# Designing a nanobody against an ester cyclase

The target is an ester cyclase from Chloroflexota: MEHDPEPGVEPGIDGIKQMMNMFYSAFPDLKVTVNQLVAERDLVVGHMTTEGTQTGEFMGIPASGKKISITAMNMVRISNGKAAEHWGLANAMVMMQQLGVIPEQ

The starting nanobody, numbered sequentially along its chain: QVQLVESGGGLVQAGGSLRLSCTASGRTDSIYFMAWFRQAPGKERDRVSAIDTDGGKTWYHDSVKGRFTISRDNAKNTVYLQMNSLKPEDTAVYYCAAEVYNEAIGFLTDNYWGQGTQVTVSS

Predicted structure:
Amino acid sequence: MEHDPEPGVEPGIDGIKQMMNMFYSAFPDLKVTVNQLVAERDLVVGHMTTEGTQTGEFMGIPASGKKISITAMNMVRISNGKAAEHWGLANAMVMMQQLGVIPEQ
Amino acid sequence: QVQLVESGGGLVQAGGSLRLSCTASGRTDSIYFMAWFRQAPGKERDRVSAIDTDGGKTWYHDSVKGRFTISRDNAKNTVYLQMNSLKPEDTAVYYCAAEVYNEAIGFLTDNYWGQGTQVTVSS
């Protein structure tokens, strides 16, 4: 179950596939790095960095040629060795600043 | 956990064709996309095509649509990239990637990579 769904994205793995292909259309050099994982019982929290260069349109934002480097935190509950629930937060404000959509102050 | 072996690169004249192949072995049941990336000298590694292992849906970056075709042979755990109407700007090292769902973060973030195969398109 996704607890922090993005608007217009299907639930489950199909939504994850949709999001990844949408990102790669705008950022063909997309790179996601898992920086740290911490676990308690059946919960795992990951800190990650997403990087890329915007050479295509992204969510209505025209190609800017600019680079992004943003961080996210994801928490999952593991059941039978699989992710059963997901919570996510990402630095969307920072991304919009990096893309020049809003001021960096 | 996943090993990828590419083949089919080489030198070809502009307008020509090549077919790349990539065979996956090891723990292949967690792969959600098989993808091709390319990296030209001094550039980042760009995703050019992918095929969904569940149902066979394909994705192409706009720069290769209509010229490249990705396909798979599930019996051989092999994907192919048919590259037609090649241009000098297609010159790059082509990498096969297995894109895997990372259970620990609930997202598709793990990529396994082949060693790469050189494609050179002469004018």

All structures and binding effects described here are computed, and none has been measured in a laboratory.

## The loops around the target's Lys17 and Met20

The first mutant changes binder Asp52 to Asn and Leu108 to Ile. In the parent, the best design so far, Asp52 of CDR2 forms a salt bridge with the target's Lys17, and Leu108 of CDR3 rests on the target's Met20. The predicted effect on binding is strongly unfavorable. No reliable binding pose emerges. Neutral Asn cannot keep the salt bridge, which is a likely cause, although Ile108 may contribute.

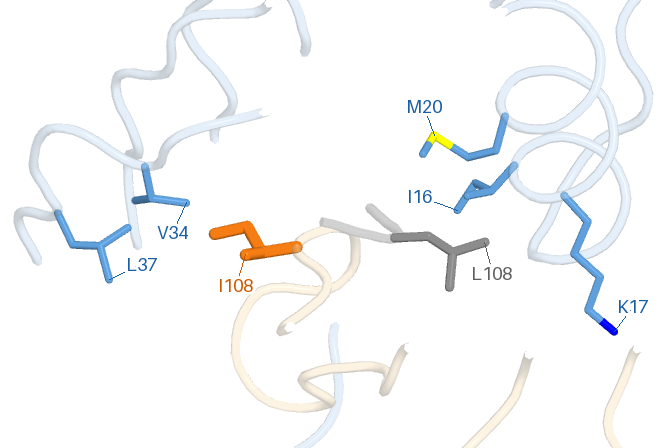
Leu108 to Ile, overlaid on the parent's pose near target Ile16, Lys17 and Met20, with the old side chain gray, the new one orange and target residues blue. Each close-up shows one of several predicted models, with close polar atoms joined by dashes; the description keeps to bonds found in a majority of the models.

The next mutant changes Tyr32 to Gln, Tyr101 to Leu and Ile105 to Glu. On the target, Tyr32 of CDR1 contacts Ile13 and Lys17, Tyr101 of CDR3 covers Ile13, Ile16 and Ala83, and Ile105 meets Met48. With these changes in place, the binder is predicted to underperform the parent by a wide margin. Gln32 and Leu101 now reach the target's Met20, while the framework loses contacts with target Tyr24, Pro28 and Asp29. That loss may explain the result, but no single change can be blamed.

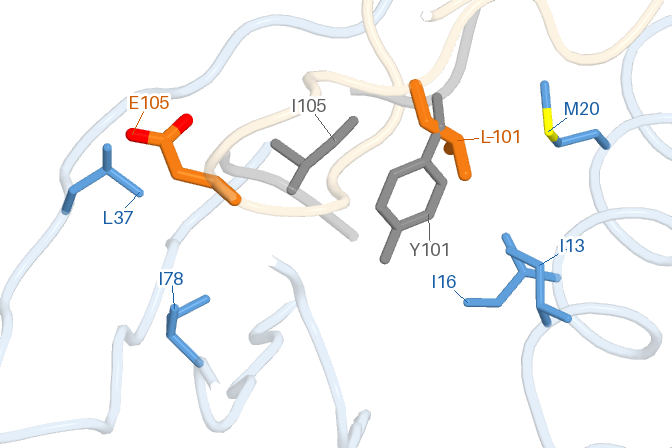
Ile105 to Glu and Tyr101 to Leu, with the parent overlaid on the new pose, near target Ile13, Ile16, Met20 and Leu37.

Changing only Tyr32 to Arg replaces the ring beside the target's Ile13 and Lys17. The result is a far looser predicted binder than the parent. The complex cannot be modelled with confidence, plausibly because a positive side chain is repelled by Lys17.

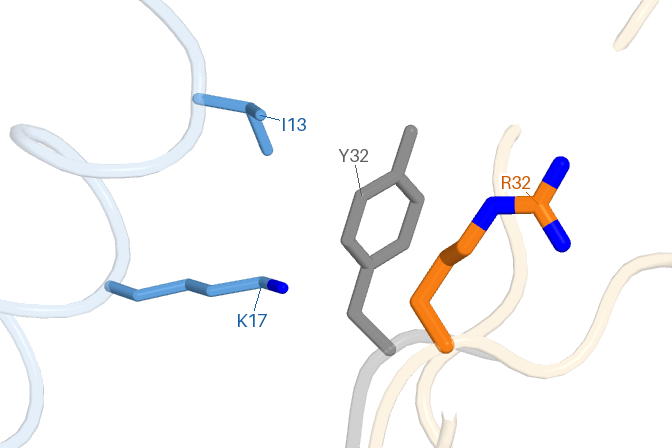
Tyr32 to Arg, overlaid on the parent's pose beside target Ile13 and Lys17.

Another mutant combines Tyr32 to Gln, Tyr101 to Leu and Asp110 to Phe. Both tyrosines lie against the target's Ile13, whereas Asp110 has no stable partner. The computed effect is unfavorable. Phe110 finds the target's Met20 and Tyr24, but the pose shifts, Leu101 misses target Ala83, and binder Trp59 loses its contacts with target Tyr24 and Ser25. These losses seem to outweigh the gains.

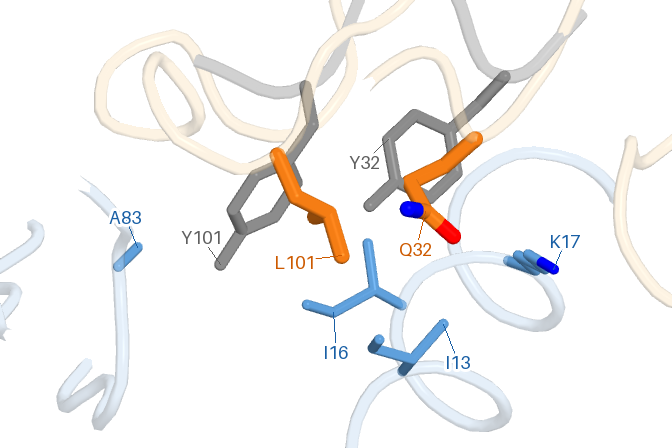
Tyr101 to Leu and Tyr32 to Gln, near target Ile13, Ile16, Lys17 and Ala83.

Asp52 to Arg is paired with Leu108 to Ile, altering the partners of the target's Lys17 and Met20. This binder is expected to fall far short of the parent. It has no dependable pose. Arg would turn an attraction to Lys17 into a repulsion, and the role of Ile108 again remains unresolved.

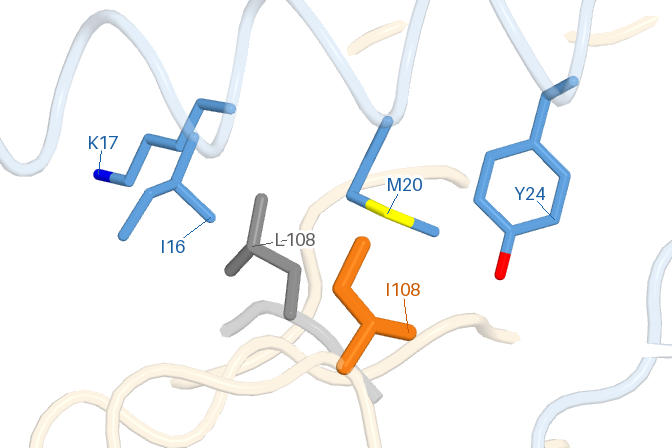
Leu108 to Ile, near target Ile16, Lys17, Met20 and Tyr24.

Next come Tyr32 to Asn, Asn102 to Val and Gly106 to Asp. Tyr32 borders the target's Ile13 and Lys17, Asn102 has no lasting contact, and Gly106 grazes target Ile16, Val76, Ala83 and His86. The mutant is modelled as a much looser binder. Its placement on the target is uncertain. Asp106 may force a charge into a cramped, mostly nonpolar spot, though either of the other changes could also matter.

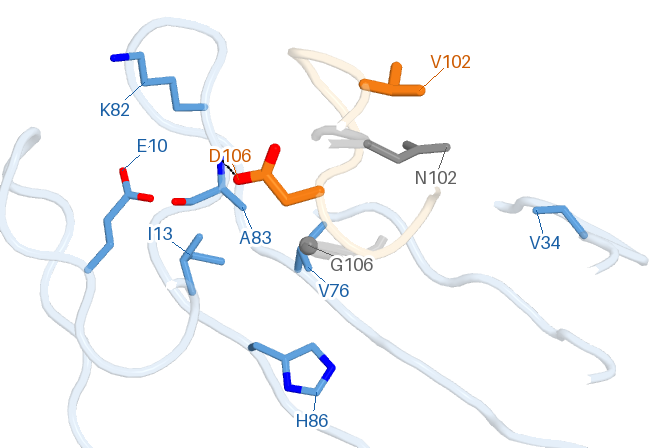
Gly106 to Asp and Asn102 to Val, near target Ile13, Val76, Lys82, Ala83 and His86.

The following mutant changes Tyr32 to Gln, Phe33 to Ser and Ile105 to Glu. Both aromatic residues touch the target's Lys17, and Ile105 touches its Met48. The predicted effect is favorable, and this mutant becomes the parent. Gln32 only brushes the target, Ser33 makes no regular contact, and Glu105 lies against target Leu37. Framework His61 gains a hydrogen bond to the backbone of target Ser25. A smaller CDR1 may let the binder settle better, but the changes share the credit.

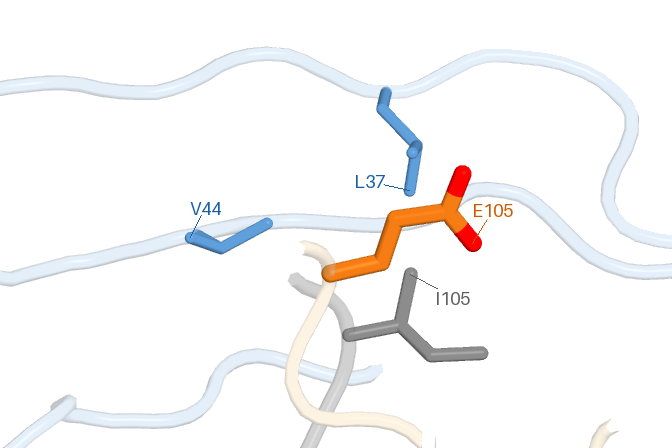
Ile105 to Glu, with the previous parent overlaid on the new pose, near target Leu37 and Val44.

## Position 52 in CDR2

Asp52 to Asn is now tested alone, at the salt bridge to the target's Lys17. With Asn in place, the binder is predicted to underperform the parent badly. No trustworthy pose is found. Because Asn is nearly the same size as Asp, the missing charge is the likely cause.

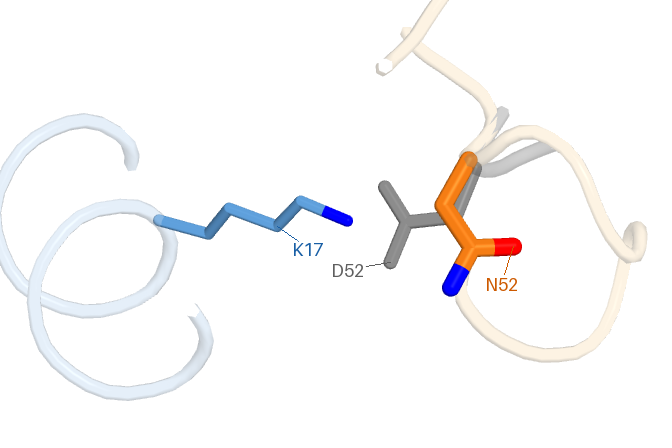
Asp52 to Asn, overlaid on the parent's pose beside target Lys17.

Asp52 to Glu lengthens the same partner of target Lys17 by one carbon. This gives a tighter predicted binder, which becomes the parent. The salt bridge persists, although binder Phe107 loses contact with target Met48. The extra reach may let the charges pair more comfortably, but the contacts alone do not explain the gain.

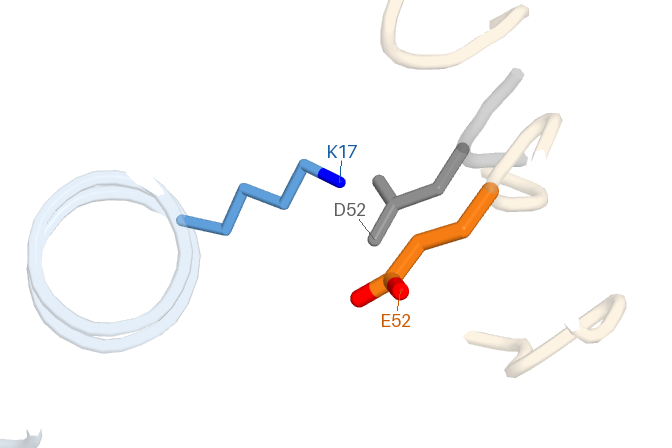
Asp52 to Glu, beside target Lys17.

## The CDR3 loop and the flank of CDR2

The next changes are Glu103 to Arg, Ala104 to Gly and Gly106 to Ala. Glu103 lies against the target's Lys82 and hydrogen-bonds to the backbone of its Ala83, while the other two skim the surface around target Val76. The computed effect is unfavorable. The pose shifts, Arg103 and Gly104 find no stable partners, and binder Tyr101 leaves target Ile16. Reversing the charge beside Lys82 is one plausible cause.

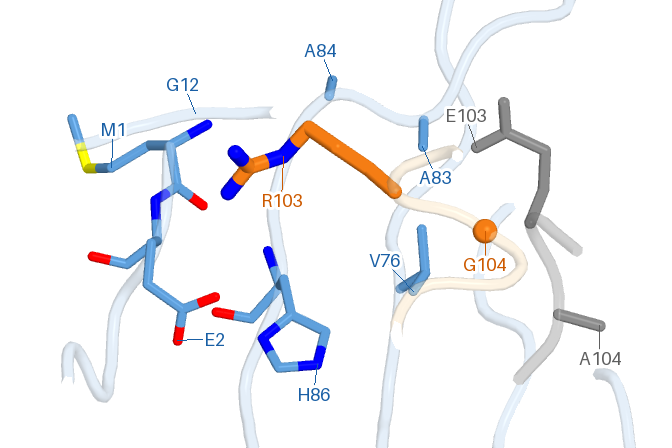
Glu103 to Arg and Ala104 to Gly, with the parent overlaid on the new pose, near target Val76, Ala83 and His86.

Thr58 to Ala alters a CDR2 residue with no consistent target contact. The binder is predicted to underperform the parent. Ala58 makes no contact either, yet binder Glu103 loses its hydrogen bond to target Ala83, and Leu108 leaves target Met20. Thr58 may support the binder's shape indirectly.

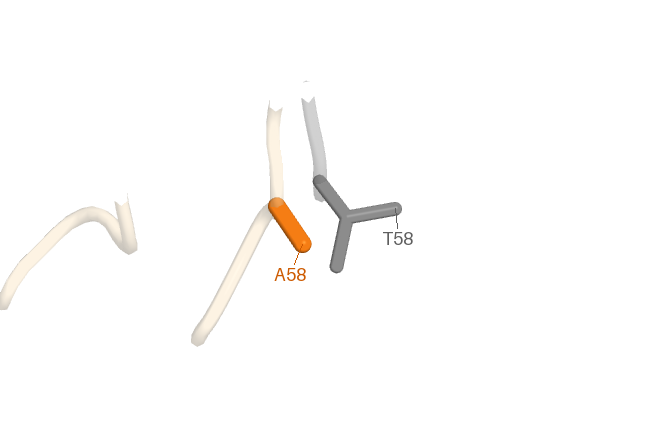
Thr58 to Ala, with no target residue close enough to be drawn.

Trp59 to Tyr, Tyr101 to Val and Leu108 to Val are made together. Trp59 spans the target's Asn21, Tyr24 and Ser25 and hydrogen-bonds to Asn21 and Ser25, while Tyr101 and Leu108 both contact target Ile16. The result is a far looser predicted binder. Tyr59 keeps only Asn21, Val101 loses its contacts, and Val108 moves to target Val34. The pose shifts and the Glu52 salt bridge breaks, suggesting that the smaller side chains together cannot hold the binder in place.

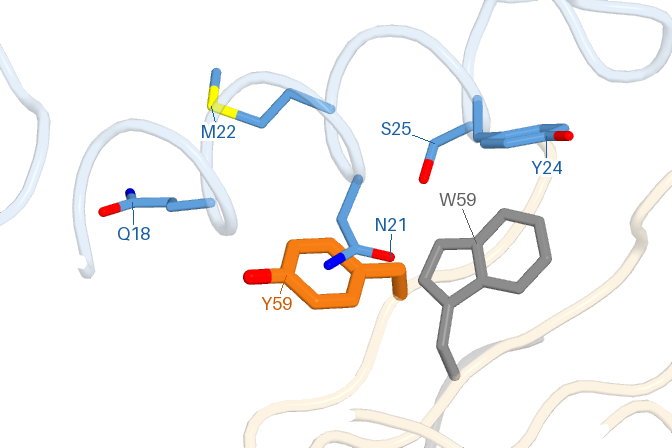
Trp59 to Tyr, near target Asn21, Tyr24 and Ser25.

Another mutant changes Glu52 to Leu, Tyr101 to Glu and Gly106 to Ala. On the target, Glu52 pairs with Lys17, Tyr101 covers Ile13, Ile16 and Ala83, and Gly106 brushes Ile16 and Val76. The predicted effect is strongly unfavorable. No credible pose remains. Removing the salt bridge and putting a charge on a nonpolar patch could each account for this.

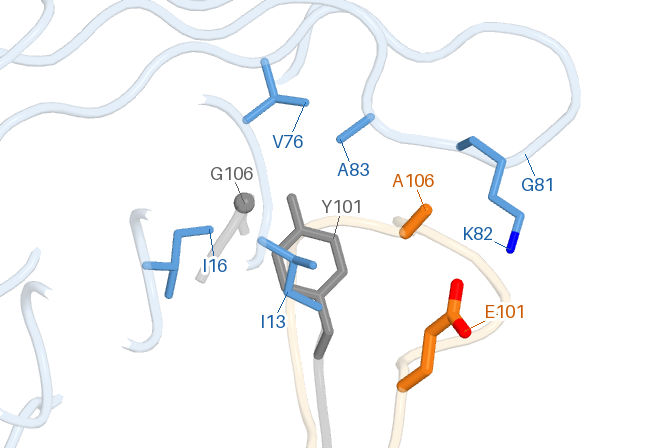
Tyr101 to Glu and Gly106 to Ala, overlaid on the parent's pose near target Ile13, Ile16, Val76 and Ala83.

Tyr101 to Phe comes with Glu105 to Asp and Leu108 to Trp. On the target, Tyr101 touches Ile13, Ile16 and Ala83, Glu105 touches Val34 and Leu37, and Leu108 touches Ile16 and Met20. This binder is expected to trail the parent. Trp108 adds contact with Lys17, but Phe101 keeps only Ile13, and Asp105 merely grazes target Val76. The bulky Trp may displace its neighbors, or the shorter Asp may lack reach.

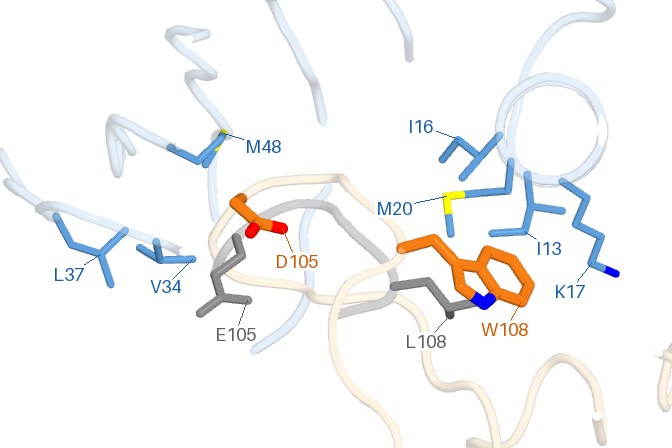
Leu108 to Trp and Glu105 to Asp, near target Ile16, Lys17, Met20, Val34 and Leu37.

## CDR3 and the target's strands

The next mutant changes Ala104 to Tyr and Asp110 to Phe. Ala104 lightly touches the target's Val44, Val76 and Ile78, and Asp110 has no stable partner. The mutant is modelled as a tighter binder and becomes the parent. Phe110 rests on target Tyr24, while Tyr104 only brushes target Leu37. The pose shifts: binder Tyr101 leaves target Ile13 and Ile16, Gln32 hydrogen-bonds to the backbone of target Gly81, and Phe107 reaches target Val44. The new aromatic contact may help, but Phe110 also appeared in an earlier losing mutant, and neither change is tested alone.

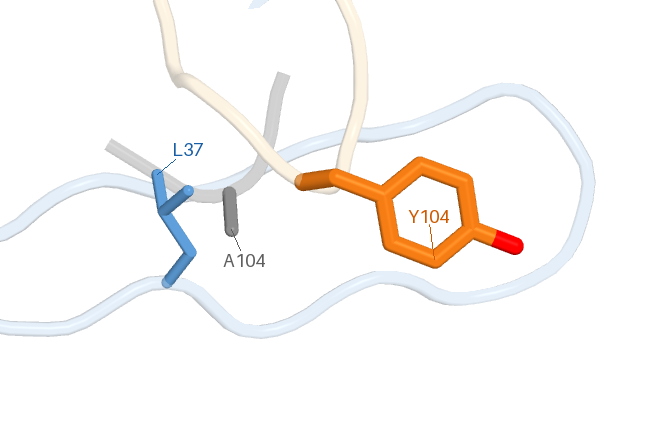
Ala104 to Tyr, with the previous parent overlaid on the new pose, beside target Leu37.

Gly106 to Lys, Phe107 to Gly and Leu108 to Lys replace a continuous stretch of CDR3. On the target, Gly106 skims Val34 and Leu37, Phe107 lies across the strands bearing Val44, Met48 and Val76, and Leu108 contacts Ile16, Met48 and Asn74. The computed effect is strongly unfavorable. The binder has no well-defined pose, probably because a broad hydrophobic contact gives way to charges and a gap.

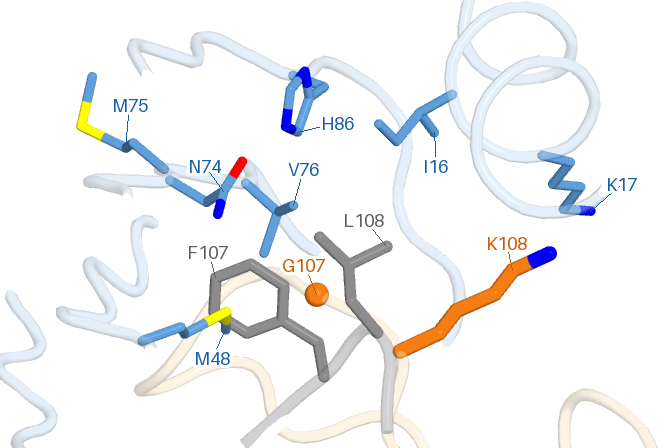
Phe107 to Gly and Leu108 to Lys, overlaid on the parent's pose near target Ile16, Met48, Asn74 and Val76.

Asn102 to Met changes a residue in faint contact with the target's Val44 and Ile78. With Met in place, the binder is predicted to underperform the parent by a large margin. The pose shifts: binder Tyr101 trades target Ala83 for Ile13 and Ile16, and Gln32 loses its bond to target Gly81. Met102 itself only grazes Ile13, so a longer, nonpolar side chain may disturb the loop's shape.

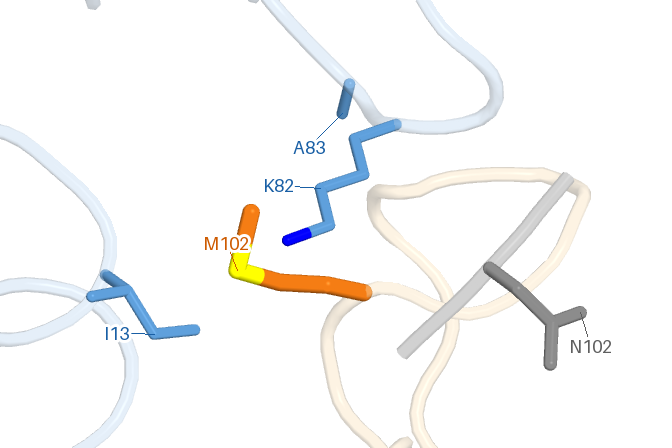
Asn102 to Met, with the parent overlaid on the new pose, near target Ile13, Lys82 and Ala83.

Asn102 to Asp adds a charge at the same spot beside target Val44 and Ile78. The mutant is predicted to bind about as tightly as the parent, which is retained. Asp102 keeps the light contacts, though binder Leu108 loses target Met48. A short, polar side chain seems to suffice here.

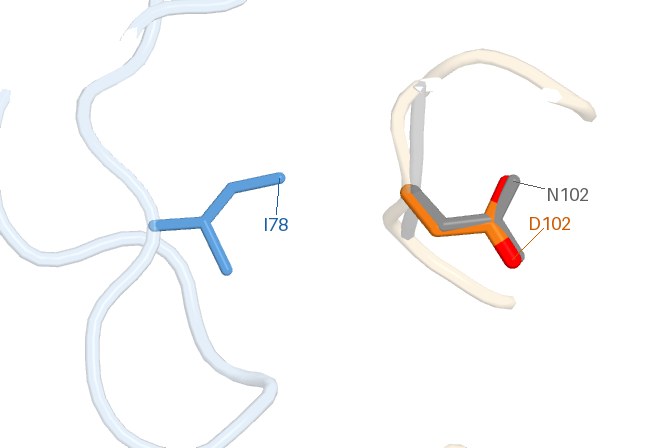
Asn102 to Asp, beside target Ile78.

## The interface as a whole

The best design carries Gln32, Ser33, Glu52, Tyr104, Glu105 and Phe110. It has a confidently modelled interface and is predicted to bind far better than the starting nanobody.

Its sequence is: QVQLVESGGGLVQAGGSLRLSCTASGRTDSIQSMAWFRQAPGKERDRVSAIETDGGKTWYHDSVKGRFTISRDNAKNTVYLQMNSLKPEDTAVYYCAAEVYNEYEGFLTFNYWGQGTQVTVSS

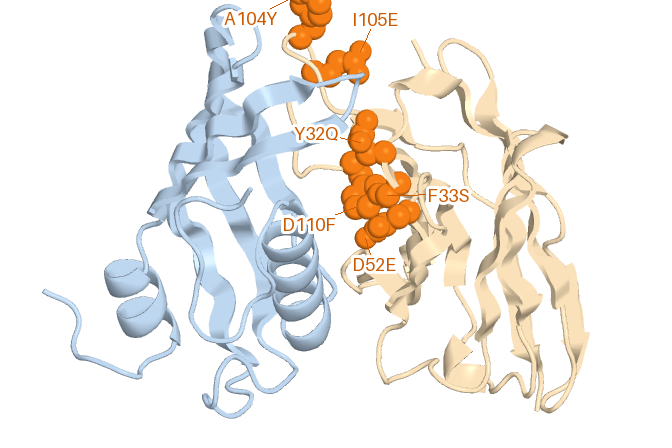
The final complex, with the target pale blue, the binder pale orange and the side chains that differ from the start as orange spheres.

The predictions most clearly favor an acid at binder position 52, preferably Glu, facing the target's Lys17. They also favor hydrophobic side chains in CDR3: Phe107 across the target's strands, Leu108 against its Ile16 and Met48, and Tyr101 by its Ala83. Every mutant replacing one of these three fares worse, although each also carries other changes.

Around the target's Tyr24, the modelled interface relies on binder Phe37, Arg47, Trp59 and Phe110. Binder Arg47, Trp59 and His61 add hydrogen bonds along the target's Asn21, Ser25 and Pro28, and Gln32 bonds to the target's Gly81 backbone.

The predictions argue against a neutral or positive residue at binder position 52, Arg at 32, and probably charges at 106 to 108. They favor keeping Thr58 and a short, polar residue at 102, even though neither makes much direct contact with the target.